Mutations in a minibinder for ribose-5-phosphate isomerase B

The target is ribose-5-phosphate isomerase B.

Target sequence: MRVYLGSDHAGFELKNHLVEWLKAAGHDPVDCGPHIYDAQDDYPPFCLRAAERTAADPDALGIVIGGSGNGEQIAANKVKGVRAALAWSEETAALGRQHNNANVVAVGGRMHTQDEATKFIETFLATPFSGDERHIRRIDMLSDYETTGDLPPIPAHHPQQ

Starting binder sequence: SLSEIIQAIIDTVFDTAMELIEAVKDGPGGKEAAKAIFDIRDFIIGILYDMLDEAKRQERKANQ

Predicted structure:
Amino acid sequence: MRVYLGSDHAGFELKNHLVEWLKAAGHDPVDCGPHIYDAQDDYPPFCLRAAERTAADPDALGIVIGGSGNGEQIAANKVKGVRAALAWSEETAALGRQHNNANVVAVGGRMHTQDEATKFIETFLATPFSGDERHIRRIDMLSDYETTGDLPPIPAHHPQQ
Amino acid sequence: SLSEIIQAIIDTVFDTAMELIEAVKDGPGGKEAAKAIFDIRDFIIGILYDMLDEAKRQERKANQ
Repeated sequence: MRVYLGSDHAGFELKNHLVEWLKAAGHDPVDCGPHIYDAQDDYPPFCLRAAERTAADPDALGIVIGGSGNGEQIAANKVKGVRAALAWSEETAALGRQHNNANVVAVGGRMHTQDEATKFIETFLATPFSGDERHIRRIDMLSDYETTGDLPPIPAHHPQQ
Repeated sequence: SLSEIIQAIIDTVFDTAMELIEAVKDGPGGKEAAKAIFDIRDFIIGILYDMLDEAKRQERKANQ
């Protein structure tokens, strides 16, 4: 599977580890940077590129990595067609795929060991979207808002059964 | 548009590189050959992505 990666300096070592791990696992990593460690770099140039290239490649997934992963998740979610999920466990990695059809995963490189983070990535890449109609409906509401800027209507209260 | 053409070329480079990697990876010296193909692909797509980014920027300006 083709996988686009972006980070900042806080995610640099984990990104390089994941690139080698992805190759060894038979995936096709594309490192969107940084390629040189710079303790003062900014995450948006790299994470926006990783997210844009993921959105342009329907068979691909993306990985964005920082200190906590929050800023990288925010940056990736600015890109049209991206659903970036933060993973801090194998369960949250799986749910991002199963429920949200996330095409980008964010991970905090300072929050986890490389082995833990690698497990989150392995789970994210191996987990299919459930295809459940309720999840599709909710994703479509987000896509419609992203395209039109129109708010979805608030429906009448659902009857209790 | 120019950005759509550049993206199509990028997609073709990815597909061609993967076909070449699959053809060589399990043979003698396959790891070294696959690495070389990855490095060449990454060099080419780096140039094409820079061109794509600039094309998109110019197209956005033209539509303002």

All structures and outcomes here are computed predictions rather than measurements, and real binding may differ.

The first trial makes the binder mutation Y49D in helix 2, where the tyrosine rests against the target's R53. Predicted affinity falls sharply, and the starting design is retained. The variant cannot be placed reliably on the target. Although aspartate could in principle pair with arginine, its short side chain probably cannot replace the broad surface of an aromatic ring.

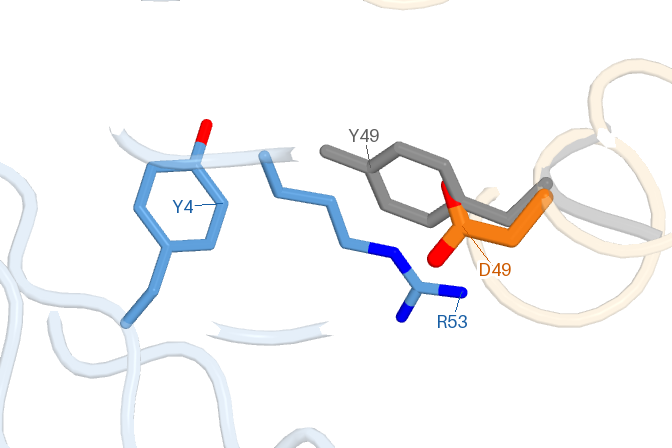
Y49D is overlaid on the earlier pose, with the old side chain in gray, the new one in orange and target residues Y4 and R53 in blue. Dashes in these pictures mark polar contacts in a single prediction; only those that persist from model to model count as bonds in the text.

Trial 2 introduces D53R in helix 2. The binder's aspartate forms salt bridges with the target's R49 and R53, but also lies near its negatively charged E52. Predicted affinity rises, making this the best design so far. The new arginine pairs with E52, and the binder shifts. Its F38 meets the target's K23, and its D42 touches the target's V30 and hydrogen-bonds to the backbone of D31. Binder M18 leaves target D28, while binder R41 moves away from the like charge of target R2. The gain may owe as much to this rearrangement as to the new salt bridge.

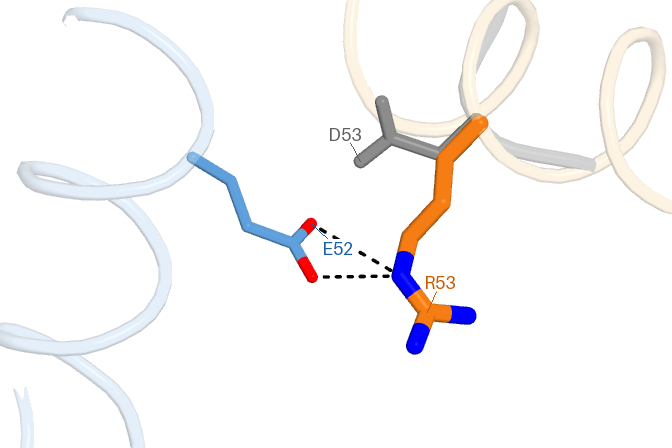
D53R is shown with target E52, the old binder overlaid on the new pose.

In trial 3, G46Q adds a side chain to helix 2 where glycine only grazes the target's R53. The mutation is expected to reduce affinity greatly and is dropped. No dependable binding arrangement emerges. A plausible reason is that glycine lets the helix approach the target more closely than glutamine allows.

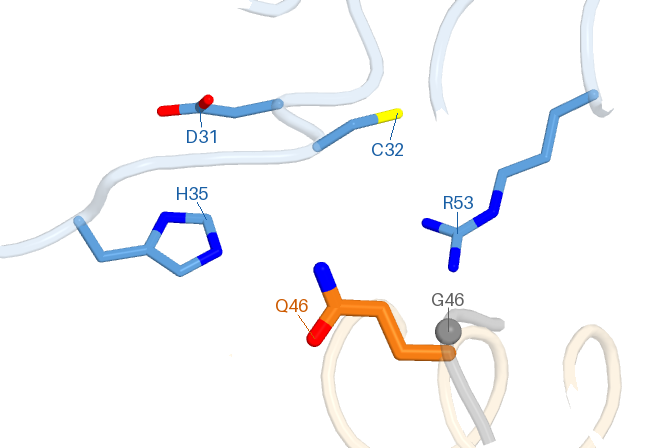
G46Q is overlaid on the earlier pose beside target D31, C32, H35 and R53.

Trial 4 makes F14Q in helix 1, where the phenylalanine lies across the target's strand residues R2, Y4 and V30. Predicted affinity rises, and the mutation is carried forward with D53R. Glutamine stays against R2 and adds a hydrogen bond to Y4. Elsewhere, binder D15 forms a salt bridge with target R2, binder M18 returns to target D28, and binder F38 reaches target P29. This partly polar patch appears to suit an amide, which can both pack and hydrogen-bond, better than a nonpolar ring.

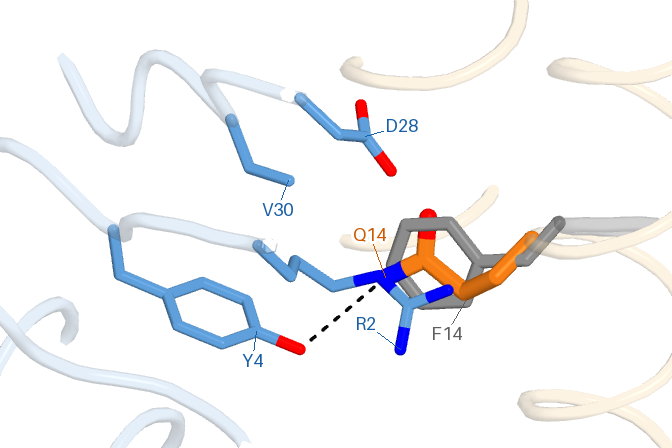
F14Q is shown with target R2, Y4, D28 and V30.

Trial 5 repeats G46Q, now with Q14 in place and the glycine still only brushing the target's R53. Predicted affinity falls steeply, so glycine stays. The glutamine makes scarcely any contact with that arginine either. Binder Q14 gains a hydrogen bond to target R2, but binder D42 loses its hold on target V30 and the D31 backbone. Both trials of this mutation suggest that added bulk disturbs the fit of helix 2 and offers little in return.

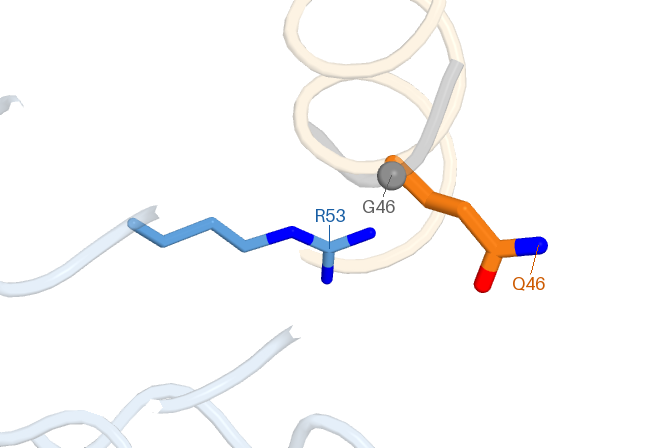
G46Q is shown beside target R53.

In trial 6, M18K replaces the helix 1 methionine that leans on the target's D28. A large fall in predicted affinity follows, and the mutation is discarded. The model finds no convincing placement for the binder. A nearby aspartate does not guarantee a useful salt bridge: lysine is costly to remove from water, and may be a poor substitute for methionine's nonpolar packing.

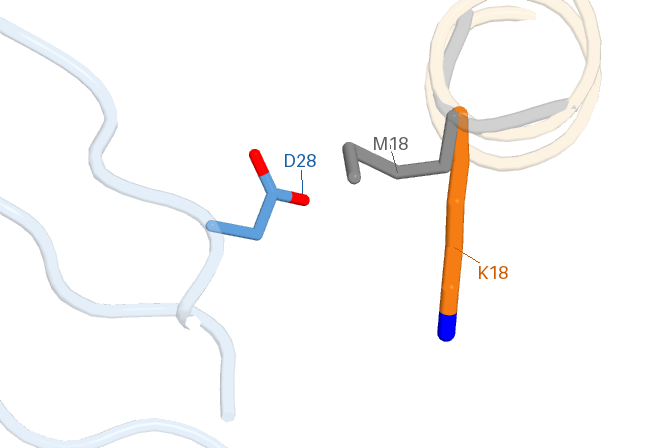
M18K is overlaid on the earlier pose next to target D28.

Trial 7 combines R53D and R57K in helix 2. The binder's R53 pairs with the target's E52, whereas its R57 has no persistent partner on the target. Together the mutations are expected to enhance affinity, and both enter the best design so far. The restored aspartate again bridges to the target's R49 and R53, despite the nearby E52, and K57 makes no lasting contact. The binder shifts, bringing its I45 onto target V30. Its D42 releases target V30 and D31, and its Y49 loses a hydrogen bond to target Y4.

Neither mutation can be credited alone. Since the opposite exchange at position 53 is favored in trial 2, the preferred charge may depend on the pose and on the rest of the binder, which now includes Q14 and K57.

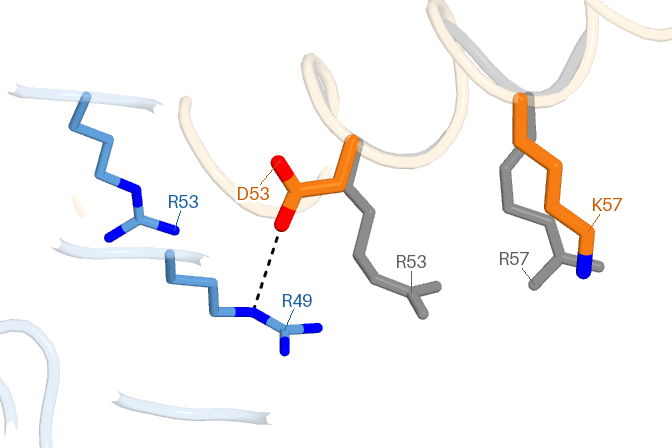
R53D and R57K are shown with target R49 and R53, the old binder overlaid on the new pose.

Trial 8 makes M18N, again changing the methionine that contacts the target's D28. Predicted affinity falls, and M18 is kept. Asparagine only skims the target's R2 and D28. Taken with the lysine result, this suggests that the position benefits from both reach and nonpolar character.

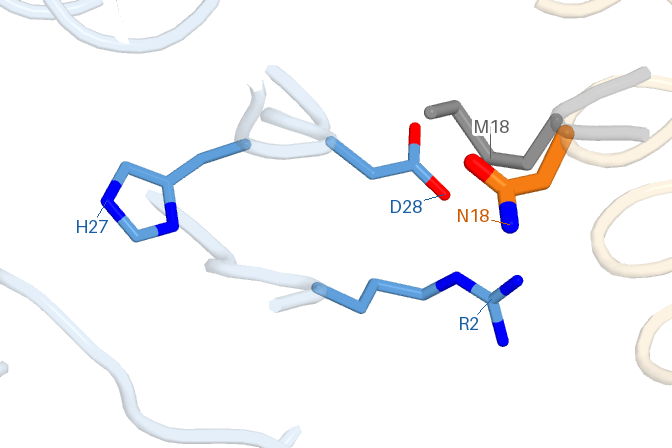
M18N is shown with target R2, H27 and D28.

Trial 9 pairs Q14D with R41V. The binder's Q14 lies against target R2, makes a backbone hydrogen bond with it, and also hydrogen-bonds to target Y4. Its R41, in helix 2, sits near the like charge of R2 but forms a salt bridge with target D28 and a hydrogen bond to the backbone of target P29. Predicted affinity falls sharply, and neither mutation is kept. The complex has no reliable modelled arrangement. Valine cannot reproduce arginine's polar contacts, and aspartate is shorter than glutamine, but this trial cannot divide the loss between them.

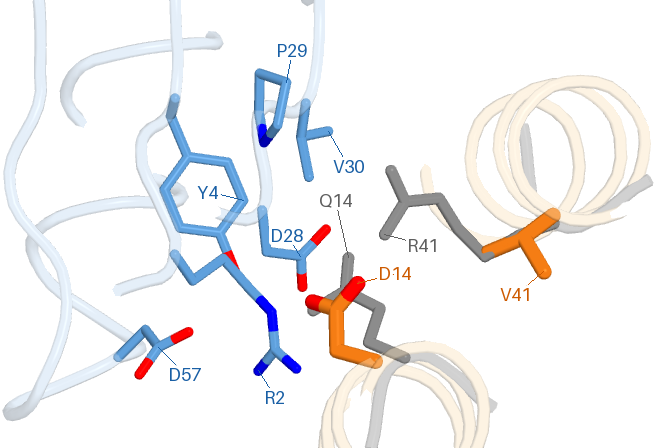
Q14D and R41V are overlaid on the earlier pose with target R2, Y4, D28, P29, V30 and D57.

In trial 10, Q7V alters a helix 1 glutamine that lightly touches the target's A56. The mutation is expected to reduce affinity and is set aside. Valine has no consistent target contact. Binder K56 gains a salt bridge with target E52, while binder D11 comes near the like charge of target D57. That repulsion or valine's weaker tendency to form a helix may contribute, though the contacts give no clear explanation.

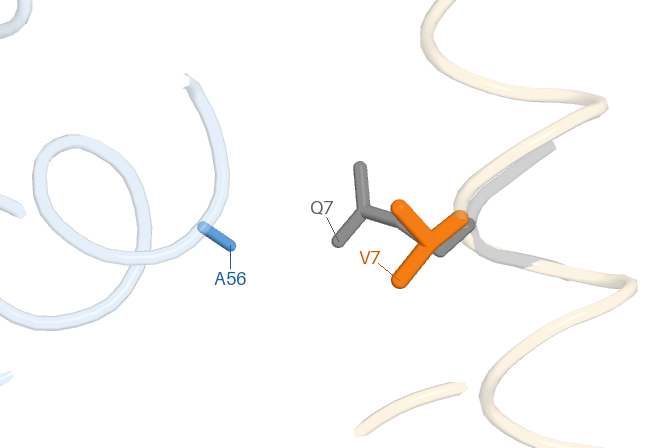
Q7V is shown beside target A56.

Trial 11 introduces F38M in helix 2, where the ring sits against the target's K23 and P29. Predicted affinity falls far below that of the best design so far, which keeps F38. Methionine holds on to K23 but loses P29, and binder Q14 gains a hydrogen bond to target R2. A rigid, flat ring probably fills this site better than a flexible chain.

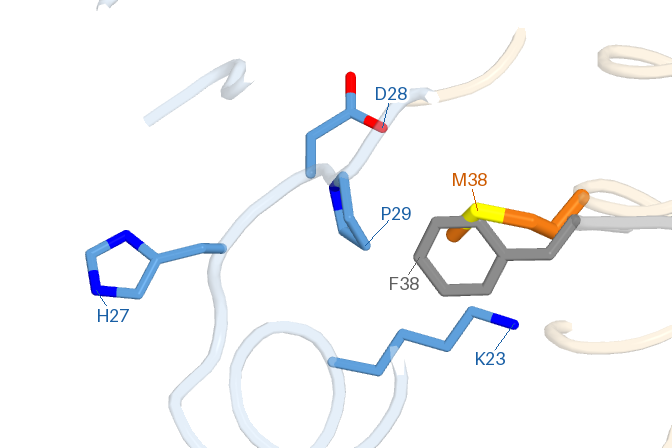
F38M is shown with target K23, H27, D28 and P29.

Trial 12 tests Q14D alone, replacing the glutamine that engages the target's R2 and Y4. The fall in predicted affinity is large, and Q14 remains. The binder's position on the target becomes uncertain. Aspartate may be too short to preserve the contacts, and its charge may be unwelcome near the target's acidic residues. Because this mutation is so damaging by itself, trial 9 says little about R41V.

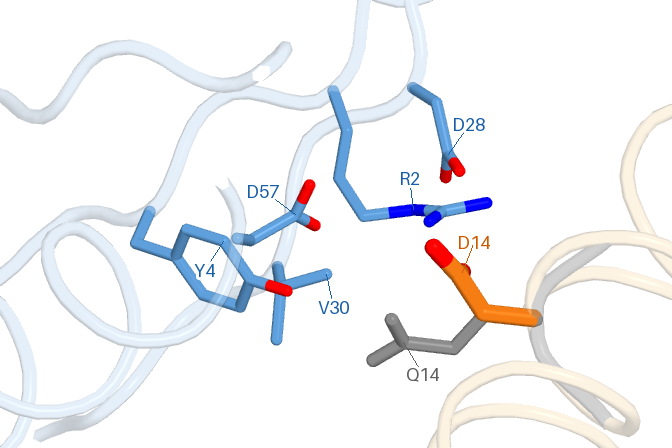
Q14D is overlaid on the earlier pose with target R2, Y4, D28, V30 and D57.

Trial 13 combines F38W and R41K. The phenylalanine contacts the target's K23 and P29, while the arginine bonds to the target's D28 and P29 backbone, close to R2. The pair is expected to reduce affinity and is not carried forward. Tryptophan covers K23, D28 and P29. Lysine keeps the salt bridge and avoids R2, but lacks the backbone hydrogen bond. Binder Q14 also loses its bond to target Y4 and binder I45 leaves target V30, although binder Y49 regains a bond to Y4. The losses seem to outweigh the wider ring contact, and either mutation could be responsible.

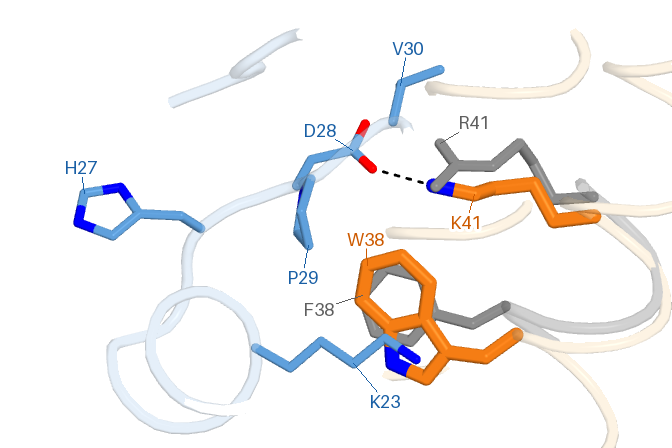
F38W and R41K are shown with target K23, H27, D28, P29 and V30.

In trial 14, Q7V and Q14Y replace the helix 1 glutamines that respectively graze the target's A56 and bond to its R2 and Y4. Predicted affinity falls steeply, so both glutamines stay. No trustworthy complex is obtained. Q7V alone has a milder effect, which suggests that tyrosine adds to the loss. As with phenylalanine, a bulky ring may fit position 14 less well than a slender amide.

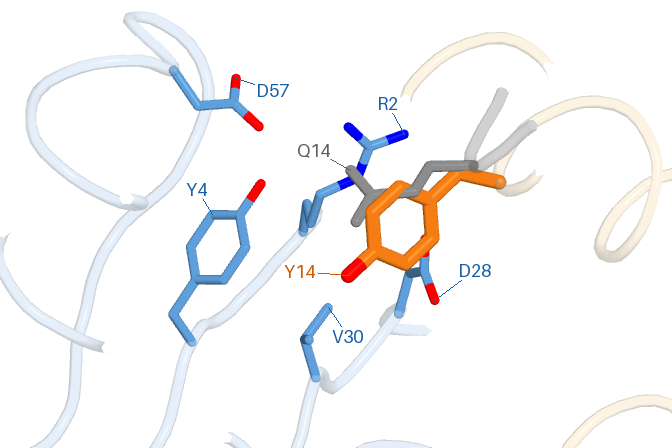
Q14Y is shown with target R2, Y4, D28, V30 and D57.

Trial 15 makes Y49F, removing the hydroxyl from the helix 2 ring that rests on the target's R53. Predicted affinity rises, and the variant becomes the best design so far. Phenylalanine lies against the same arginine, so the contacts do not explain the gain. One possibility is that the hydroxyl, which has no bond to target Y4 in the preceding design, costs more to remove from water than it contributes.

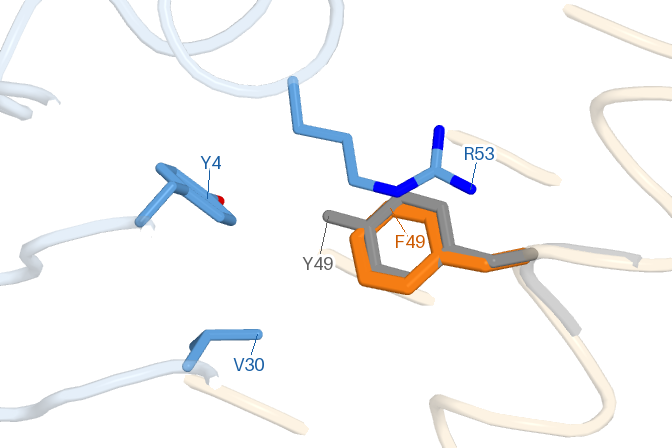
Y49F is shown with target Y4, V30 and R53.

Trial 16 joins F49Y with D53M. The binder's F49 contacts the target's R53, and its D53 forms salt bridges with the target's R49 and R53, near E52. The combination is expected to reduce affinity greatly and is discarded. The model cannot settle on a bound arrangement. F49Y undoes the previous gain, and methionine probably compounds the loss because it can pair with neither charge on this part of the target.

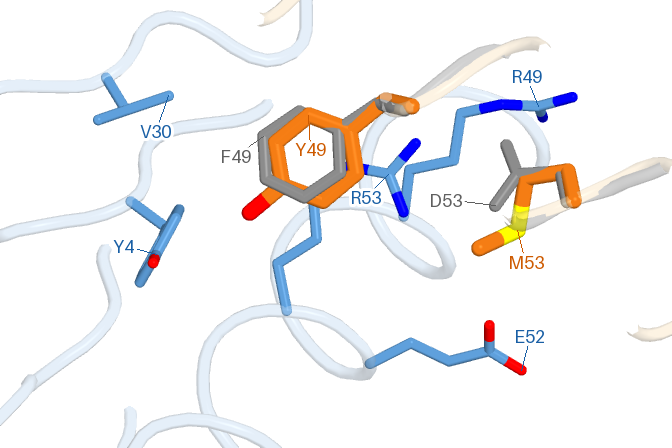
F49Y and D53M are overlaid on the earlier pose with target Y4, V30, R49, E52 and R53.

The best design overall is that of trial 15. It differs from the start by F14Q, Y49F and R57K, with position 53 back at aspartate. Its predicted affinity is far higher than that of the starting design, and its interface is modelled with confidence.

Final binder sequence: SLSEIIQAIIDTVQDTAMELIEAVKDGPGGKEAAKAIFDIRDFIIGILFDMLDEAKKQERKANQ

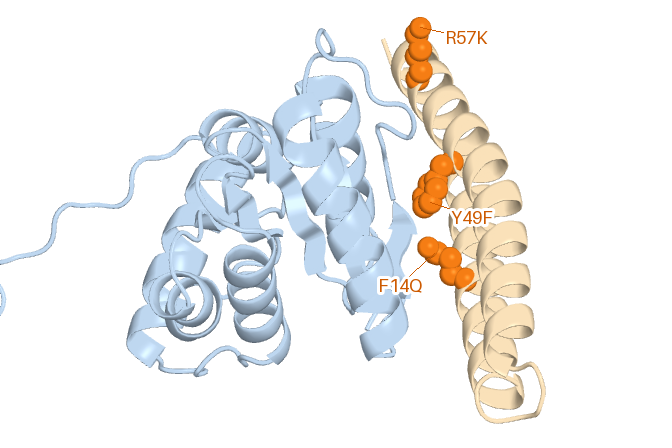
The whole final complex is shown with the target in pale blue, the binder in pale orange and the side chains that differ from the start as orange spheres.

The predictions favor a binder whose first helix meets the target's strands with a mixture of polar and nonpolar groups. A neutral amide at position 14 lies against target R2 and hydrogen-bonds to Y4, an acid at 15 pairs with the same R2, and methionine at 18 reaches target D28. On the second helix, they favor phenylalanine at 38 against target K23 and at 49 against target R53, with glycine at 46. Binder R41 bonds to target D28 and the P29 backbone, and binder I45 covers target V30, although the separate contributions of D15, R41 and I45 are untested. Position 53 appears to need a charge that can form a salt bridge, which in the best design is aspartate facing the target's R49 and R53.

The predictions disfavor aspartate or an aromatic ring at binder position 14, lysine or asparagine at 18, glutamine at 46, valine at 7, and loss of the ring at 38 or 49. At positions 14, 18 and 49, they favor a well-fitting neutral side chain over one that merely carries the opposite charge to its neighbor on the target.